# Nanobody substitutions against a DUF1036 domain-containing protein

A phenylalanine on one strand of the target, a DUF1036 domain-containing protein, meets all three binding loops (CDRs) of this nanobody. The structures and binding effects described here are model predictions, so experiments might show something different.

Target sequence: MLKFINQYPQKLAVTIMWYTPNCVDGGNWTKKGWWNLTPGQSAIVHGGDLSDVNRYWCYFAHAEDGAFWAGDVARQAPPRAFDWCEWTGSTDSTQIGYRIQDVGDHDDLNITLTS

Starting nanobody: QVQLQESGGGLVQAGGSLRLSCAASGRIDRIYAMGWYRQAPGKEREFVATILNIGTTVYADSVKGRFTISRDNAKNTVYLQMNSLKPEDTAVYYCAAIVGHDGPRRSDREEYYDYWGQGTQVTVSS

In silico complex, binder last:
Amino acid sequence: MLKFINQYPQKLAVTIMWYTPNCVDGGNWTKKGWWNLTPGQSAIVHGGDLSDVNRYWCYFAHAEDGAFWAGDVARQAPPRAFDWCEWTGSTDSTQIGYRIQDVGDHDDLNITLTS
Amino acid sequence: QVQLQESGGGLVQAGGSLRLSCAASGRIDRIYAMGWYRQAPGKEREFVATILNIGTTVYADSVKGRFTISRDNAKNTVYLQMNSLKPEDTAVYYCAAIVGHDGPRRSDREEYYDYWGQGTQVTVSS
């Protein structure tokens, strides 16, 4: 399972992207958001064994004070809840950068978001 | 490489309005925040406002309610609408950008900004 832990002093919004070959609307990855975490809150965002799906998992997170956790994999994300194939966008989506997380051979991973 | 070009500075009377623009060019696909800082003579550079790609805006307390930051994604341009200007708003205004990195970035902290424009002078006469 993949779990996010908010140890940042503000509310965070988290999105993940993971390998799903032959996604119905195109591509081989699914992106889903947003998990909203108050300070100290945690959430399980994916319940299965991580390395059985793929070695690489992706995430992006941001706070209302302007903090963000980002990387180099550019995809569209809307300002509301979504469950999309990797290349899907909308008229109000914007580009974010997913960070690549190497989970190795682990089935479970906790990602702590801190300052 | 990212290049930032400010425009729209000038002289305006107190109570007046001005709109600053910042056009971004180069490798703009990795910009996640753009914002404005200002520096008055003899003072430290201070945060004014920032906007994230996802639309989140943050303002310094001194400008809240008077200044509005917005973004035109098609033009890769950020605007600062400055209303109810005061002589205390007189400064050189700098556009700045944060690009993607591992770990957290704070858009209200100067040290996280990777690229800076040359600045544009705003002068508010009483």
């Amino acid at each position: 399972m993949l779990k996010f832990i908010n140890q940042y002093p503000q509310k965070l919004a988290v999105t993940i992207m993971w390998y799903t070959p032959n996604c119905v609307d195109g591509g081989n990855w699914t992106k889903k958001g947003w998990w909203n975490l108050t300070p100290g809150q945690s959430a399980i965002v994916h319940g299965g064994d991580l390395s059985d799906v793929n070695r690489y998992w992706c995430y992006f997170a941001h706070a209302e004070d302007g903090a963000f956790w980002a990387g180099d994999v550019a995809r569209q994300a809307p300002p509301r809840a979504f469950d999309w194939c990797e290349w899907t966008g909308s008229t109000d989506s914007t580009q974010i950068g997913y960070r690549i997380q190497d989970v190795g051979d682990h089935d479970d991973l906790n990602i702590t978001l801190t300052s | 490489q990212v290049q930032l070009q400010e425009s729209g500075g000038g002289l305006v009377q107190a109570g007046g309005s001005l709109r600053l623009s910042c056009a971004a060019s180069g490798r703009i696909d990795r910009i996640y925040a753009m914002g404005w800082y200002r520096q008055a003579p003899g003072k430290e550079r201070e945060f004014v406002a920032t906007i994230l790609n996802i639309g989140t805006t943050v303002y310094a307390d001194s400008v809240k309610g008077r200044f509005t930051i917005s973004r035109d994604n098609a033009k890769n341009t950020v605007y600062l609408q400055m209303n109810s200007l005061k002589p205390e708003d007189t400064a050189v205004y700098y556009c700045a950008a944060i690009v993607g990195h591992d770990g957290p970035r704070r858009s209200d902290r100067e040290e996280y900004y990777d690229y800076w424009g040359q600045g544009t002078q705003v002068t508010v006469s009483s």

Residues are numbered sequentially along each chain, not by an antibody scheme. Each mutant is built on and compared with the parent, the best design so far.

## Mutant 1

Gain, loss or no change from aspartate 29 to arginine with isoleucine 54 to threonine?

Prediction: Loss. In the parent, the backbone of CDR1's Asp29 hydrogen-bonds to target Gln95, and CDR2's Ile54 rests against target His62. The mutant cannot be placed reliably, so neither substitution can be singled out.

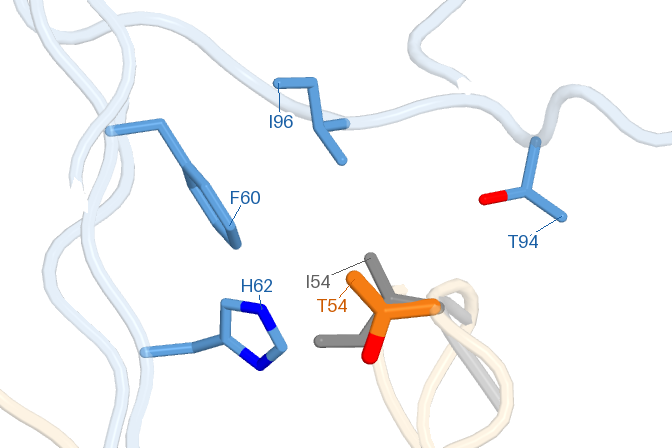
Isoleucine 54 to threonine near target His62 and Ile96, with the old side chain gray, the new one orange and target residues blue. Only one of the repeated predictions is pictured each time, with dashes for its possible hydrogen bonds; some don't hold up in repeat predictions, and the text doesn't count them.

## Mutant 2

How would leucine 52 to tryptophan with valine 58 to histidine change the interaction?

Prediction: It would weaken it. In CDR2, Leu52 lies against target Gly66 and Phe68, and Val58 against target Asp65. Larger rings may crowd this surface, though their positions are uncertain.

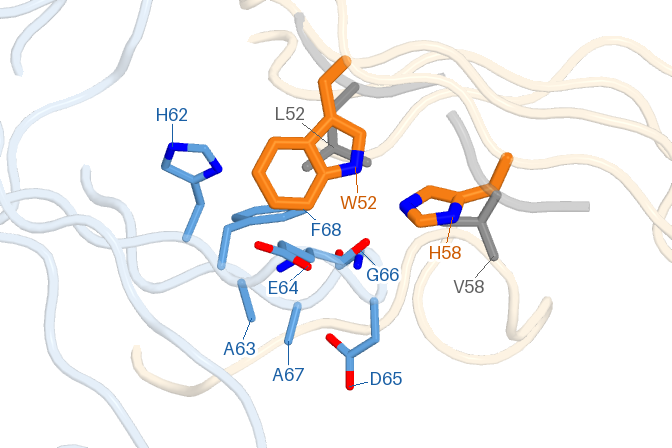
Leucine 52 to tryptophan and valine 58 to histidine, with target Asp65, Gly66 and Phe68.

## Mutant 3

How does alanine 33 to arginine with threonine 56 to arginine compare with the parent?

Prediction: It probably underperforms by a wide margin. Binder Ala33 grazes target Phe68, and binder Thr56 touches target Glu64. No reliable pose emerges, but arginine may be too long for one or both sites, despite the nearby negative charge.

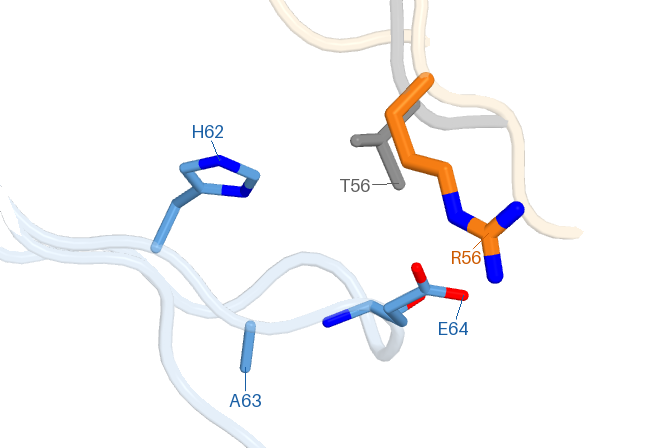
Threonine 56 to arginine, overlaid on the parent's pose beside target His62, Ala63 and Glu64.

## Mutant 4

What does isoleucine 54 to glutamine do to affinity?

Prediction: Lowers it. Isoleucine offers target His62 a branched, nonpolar surface. Glutamine's contacts are unresolved, but a longer, polar side chain plausibly fits that ring less well.

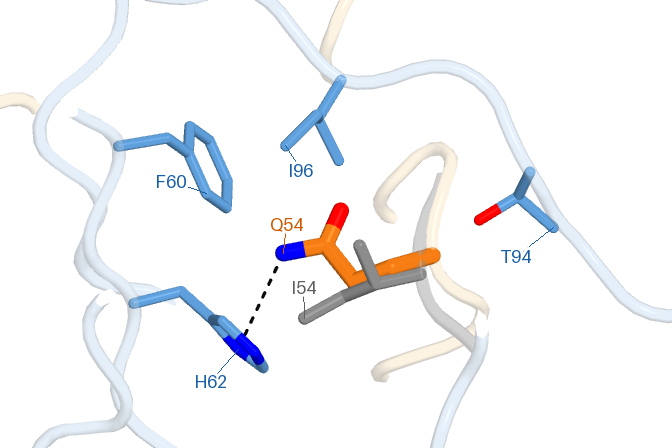
Isoleucine 54 to glutamine, with target Phe60, His62, Thr94 and Ile96.

## Mutant 5

Does threonine 56 to serine make a stronger binder than the parent?

Prediction: No, weaker. Serine keeps the hydroxyl but lacks the methyl group, which may help threonine fit against target Glu64. Without a dependable pose, that explanation is tentative.

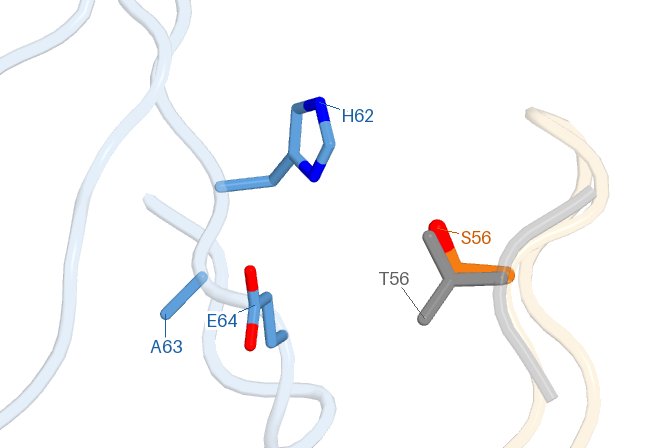
Threonine 56 to serine, with target His62, Ala63 and Glu64.

## Mutant 6

Is asparagine 53 to glutamine with isoleucine 54 to aspartate good or bad news for binding?

Prediction: Bad news, as binding suffers badly. Binder Asn53 hydrogen-bonds through its backbone to target Thr94 and through its side chain to the backbone of target Gln95. A longer amide could upset that geometry, while aspartate puts a charge where Ile54 meets target His62. The mutant's own arrangement is uncertain.

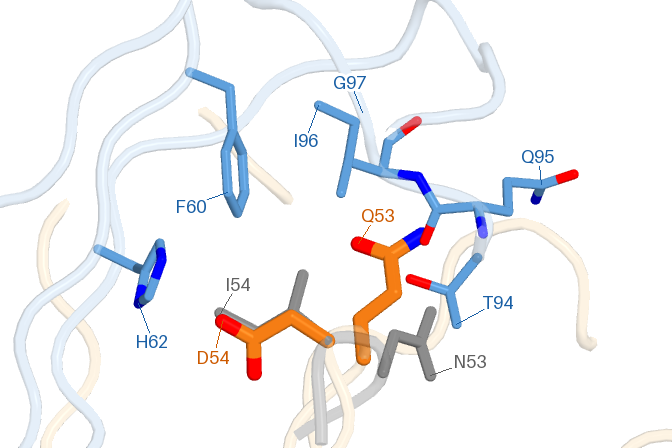
Asparagine 53 to glutamine and isoleucine 54 to aspartate, overlaid on the parent's pose near target His62, Thr94 and Gln95.

## Mutant 7

Gain, loss or no change from proline 104 to isoleucine?

Prediction: A large gain, making this the new parent. Either residue at this CDR3 position contacts target Trp69 and Ser115, but binder Gly103 now forms a backbone-to-backbone hydrogen bond with target Ala70. Removing proline's ring may let the loop settle along the target.

Binder Ile54 also reaches target Ala77. Binder Tyr32 gains contact with target Gln95 but loses its hydrogen bond to target Gly71, and binder Ser107 no longer packs against target Gly66.

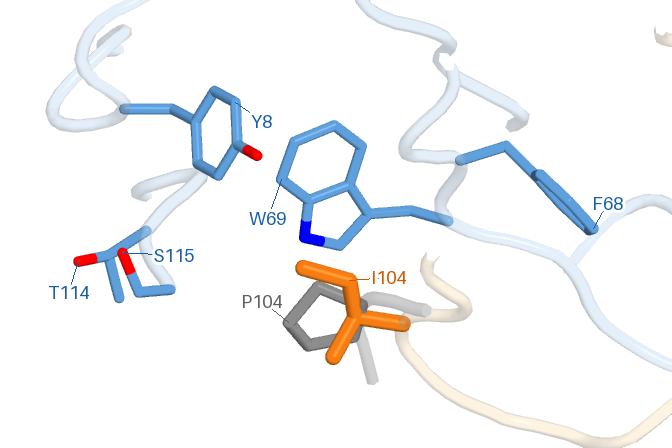
Proline 104 to isoleucine, with target Tyr8, Trp69 and Ser115.

## Mutant 8

How would threonine 56 to leucine with isoleucine 98 to methionine change the interaction?

Prediction: It would weaken it greatly. This parent's Thr56 hydrogen-bonds to target His62, and its Ile98 leans on target Phe68. Leucine has no hydroxyl for that bond, and methionine is more flexible than isoleucine. Either could matter, and the mutant's placement is unclear.

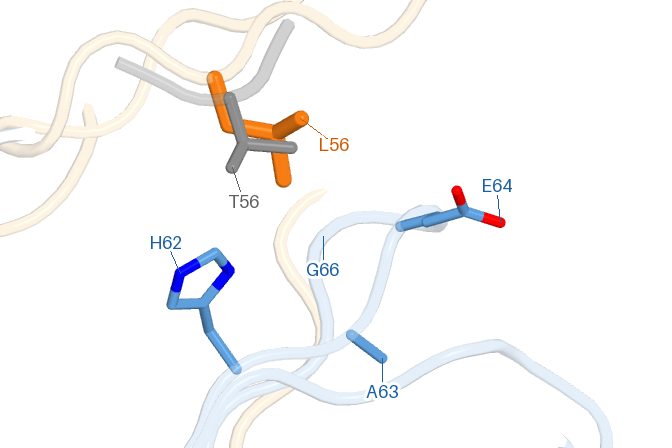
Threonine 56 to leucine, with target His62, Glu64 and Gly66.

## Mutant 9

How does isoleucine 54 to valine compare with the parent?

Prediction: It probably outperforms the parent, and is carried forward. Isoleucine touches target Trp34, His62 and Ala77, whereas valine touches target Phe60 and His62. The smaller, still nonpolar branch may sit more comfortably against these rings. The gain comes despite a lost hydrogen bond between binder Arg106 and target Ser115.

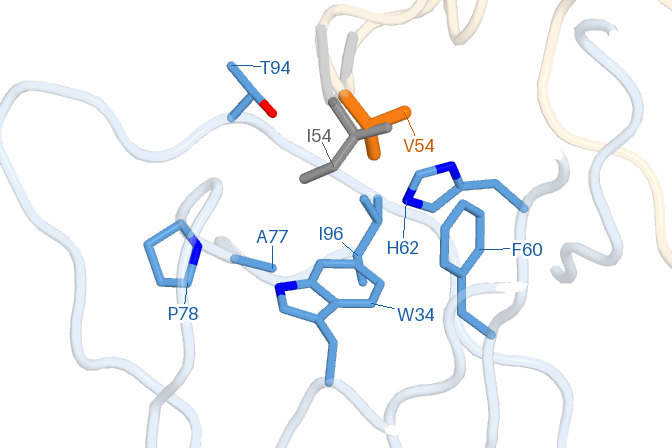
Isoleucine 54 to valine, with target Trp34, Phe60, His62 and Ala77.

## Mutant 10

What does histidine 101 to lysine do to affinity?

Prediction: Nothing meaningful, so the parent stays. Both side chains only skim target Ala70, Gly71 and Asp72, and lysine forms no salt bridge with that aspartate.

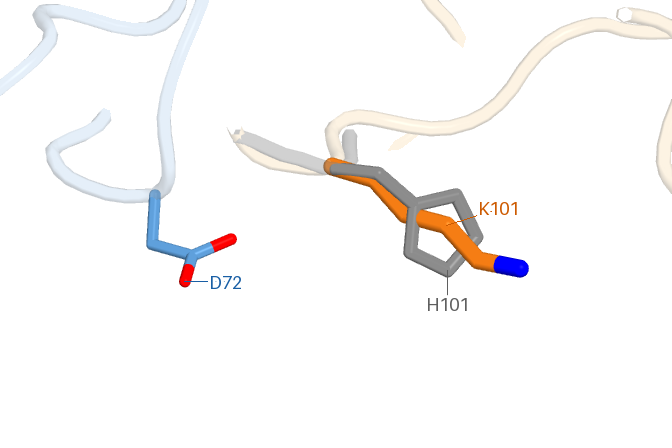
Histidine 101 to lysine, with target Asp72.

## Mutant 11

Does glycine 103 to phenylalanine make a stronger binder than the parent?

Prediction: No, much weaker. The backbone bond to target Ala70 survives, and binder Arg106 adds contact with target Ala67, so the contacts do not explain the drop. The loop may need glycine's small size or backbone freedom.

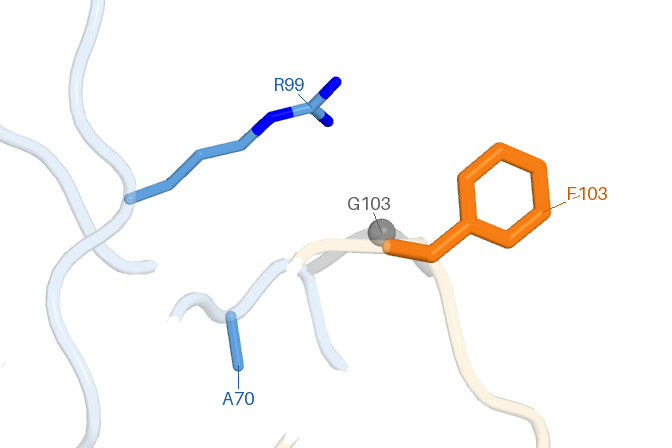
Glycine 103 to phenylalanine, with target Ala70 and Arg99.

## Mutant 12

Is alanine 33 to leucine with histidine 101 to leucine good or bad news for binding?

Prediction: Bad news, as binding falls sharply. Where the old residues make only glancing contact, Leu33 presses on target Phe68 and Leu101 forms a backbone bond with target Gly71. However, binder Tyr32, Leu52 and Thr56 lose contact with target Gln95, Phe68 and Glu64, respectively. Leu33 may displace its neighbors, though its effect is not isolated.

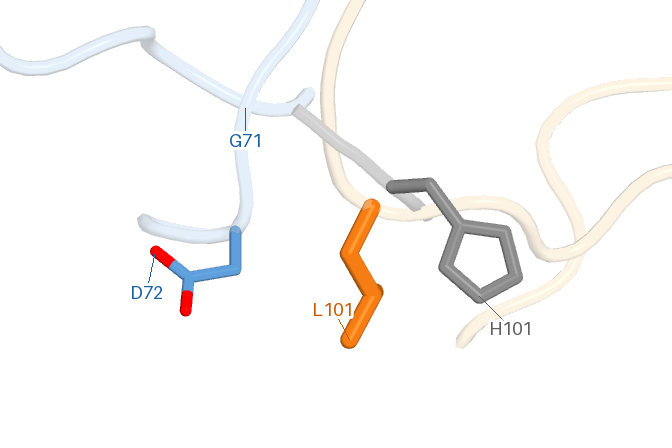
Histidine 101 to leucine, with target Gly71 and Asp72.

## Mutant 13

Gain, loss or no change from tyrosine 32 to leucine with serine 107 to proline?

Prediction: Gain, and both substitutions enter the parent. Leu32 keeps tyrosine's contacts with target Phe68, Ile96 and Gly97, but not Gln95. Pro107 trades serine's hydrogen bonds to target Gly66 for packing against it.

Binder Asp102 and Ile104 now reach target Arg99 and Ala67, respectively, and binder Arg106 regains its bond to target Ser115. Binder Thr56 and Val58 leave target Glu64 and Asp65. A snugger leucine, a stiffer CDR3 or both could explain the gain.

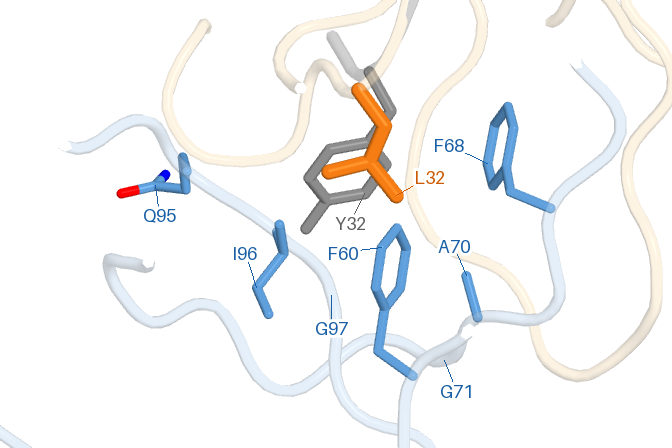
Tyrosine 32 to leucine, with target Phe68, Gln95, Ile96 and Gly97.

## Mutant 14

How would isoleucine 104 to tryptophan change the interaction?

Prediction: It likely wouldn't, so isoleucine stays. Both residues contact target Tyr8, Ala67, Trp69 and Ser115. Binder Ala33 loses contact with target Phe68, and binder Arg106 its bond to target Ser115, perhaps offsetting any benefit from the large ring.

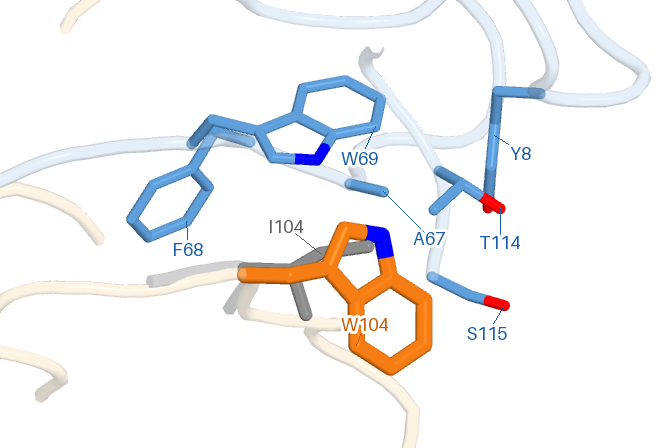
Isoleucine 104 to tryptophan, with target Tyr8, Ala67, Trp69 and Ser115.

## Mutant 15

How does leucine 32 to asparagine compare with the parent?

Prediction: It probably underperforms. Asparagine still touches target Phe68 and hydrogen-bonds to the backbone of target Gly97, but gives up leucine's packing against Ile96 and Gly97. Binder Arg30 gains a salt bridge to target Asp72, while binder Gly103 loses its bond to target Ala70. The new polar contacts apparently cannot repay these losses.

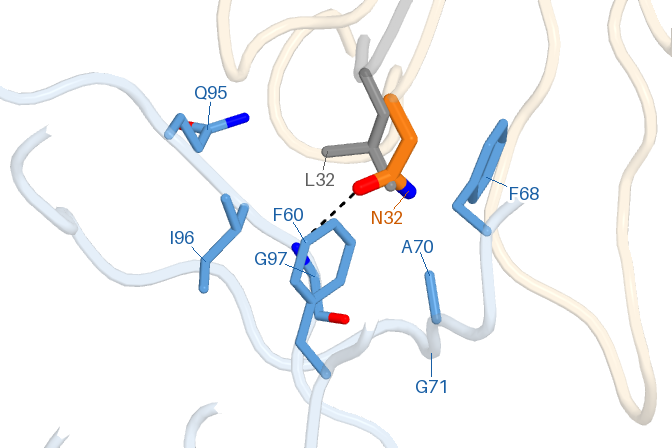
Leucine 32 to asparagine, with target Phe68, Ile96 and Gly97.

## Which design ranks highest?

Mutant 13 does, and it is predicted to bind far better than the start. It carries tyrosine 32 to leucine, isoleucine 54 to valine, proline 104 to isoleucine and serine 107 to proline, and its interface is modelled with confidence.

Final sequence: QVQLQESGGGLVQAGGSLRLSCAASGRIDRILAMGWYRQAPGKEREFVATILNVGTTVYADSVKGRFTISRDNAKNTVYLQMNSLKPEDTAVYYCAAIVGHDGIRRPDREEYYDYWGQGTQVTVSS

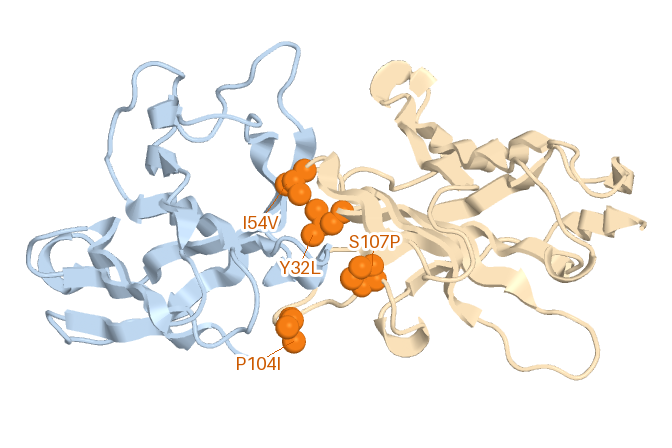
The final complex, with the target pale blue, the binder pale orange and the substituted side chains as orange spheres.

## What does this target want from a binder?

The predictions favor nonpolar cover for target Phe68, supplied by binder Leu32, Ala33, Leu52 and Ile98. They also favor a compact valine at binder position 54, against target Phe60 and His62, and a sizeable hydrophobic residue at 104, against target Trp69, where isoleucine and tryptophan do about equally well.

Backbone hydrogen bonds appear to align the loops: binder Gly103 and Arg105 pair with target Ala70 and Phe68, and binder Asp29 and Asn53 with target Gln95 and Thr94. In the binder, threonine is preferred at 56, proline suits 107 at least alongside Leu32, and 101 tolerates lysine.

The predictions disfavor polar amides at binder positions 32 and 54, phenylalanine at 103 and proline at 104. Extra bulk at 33, 52 and 56 also looks risky, although that evidence comes only from paired substitutions.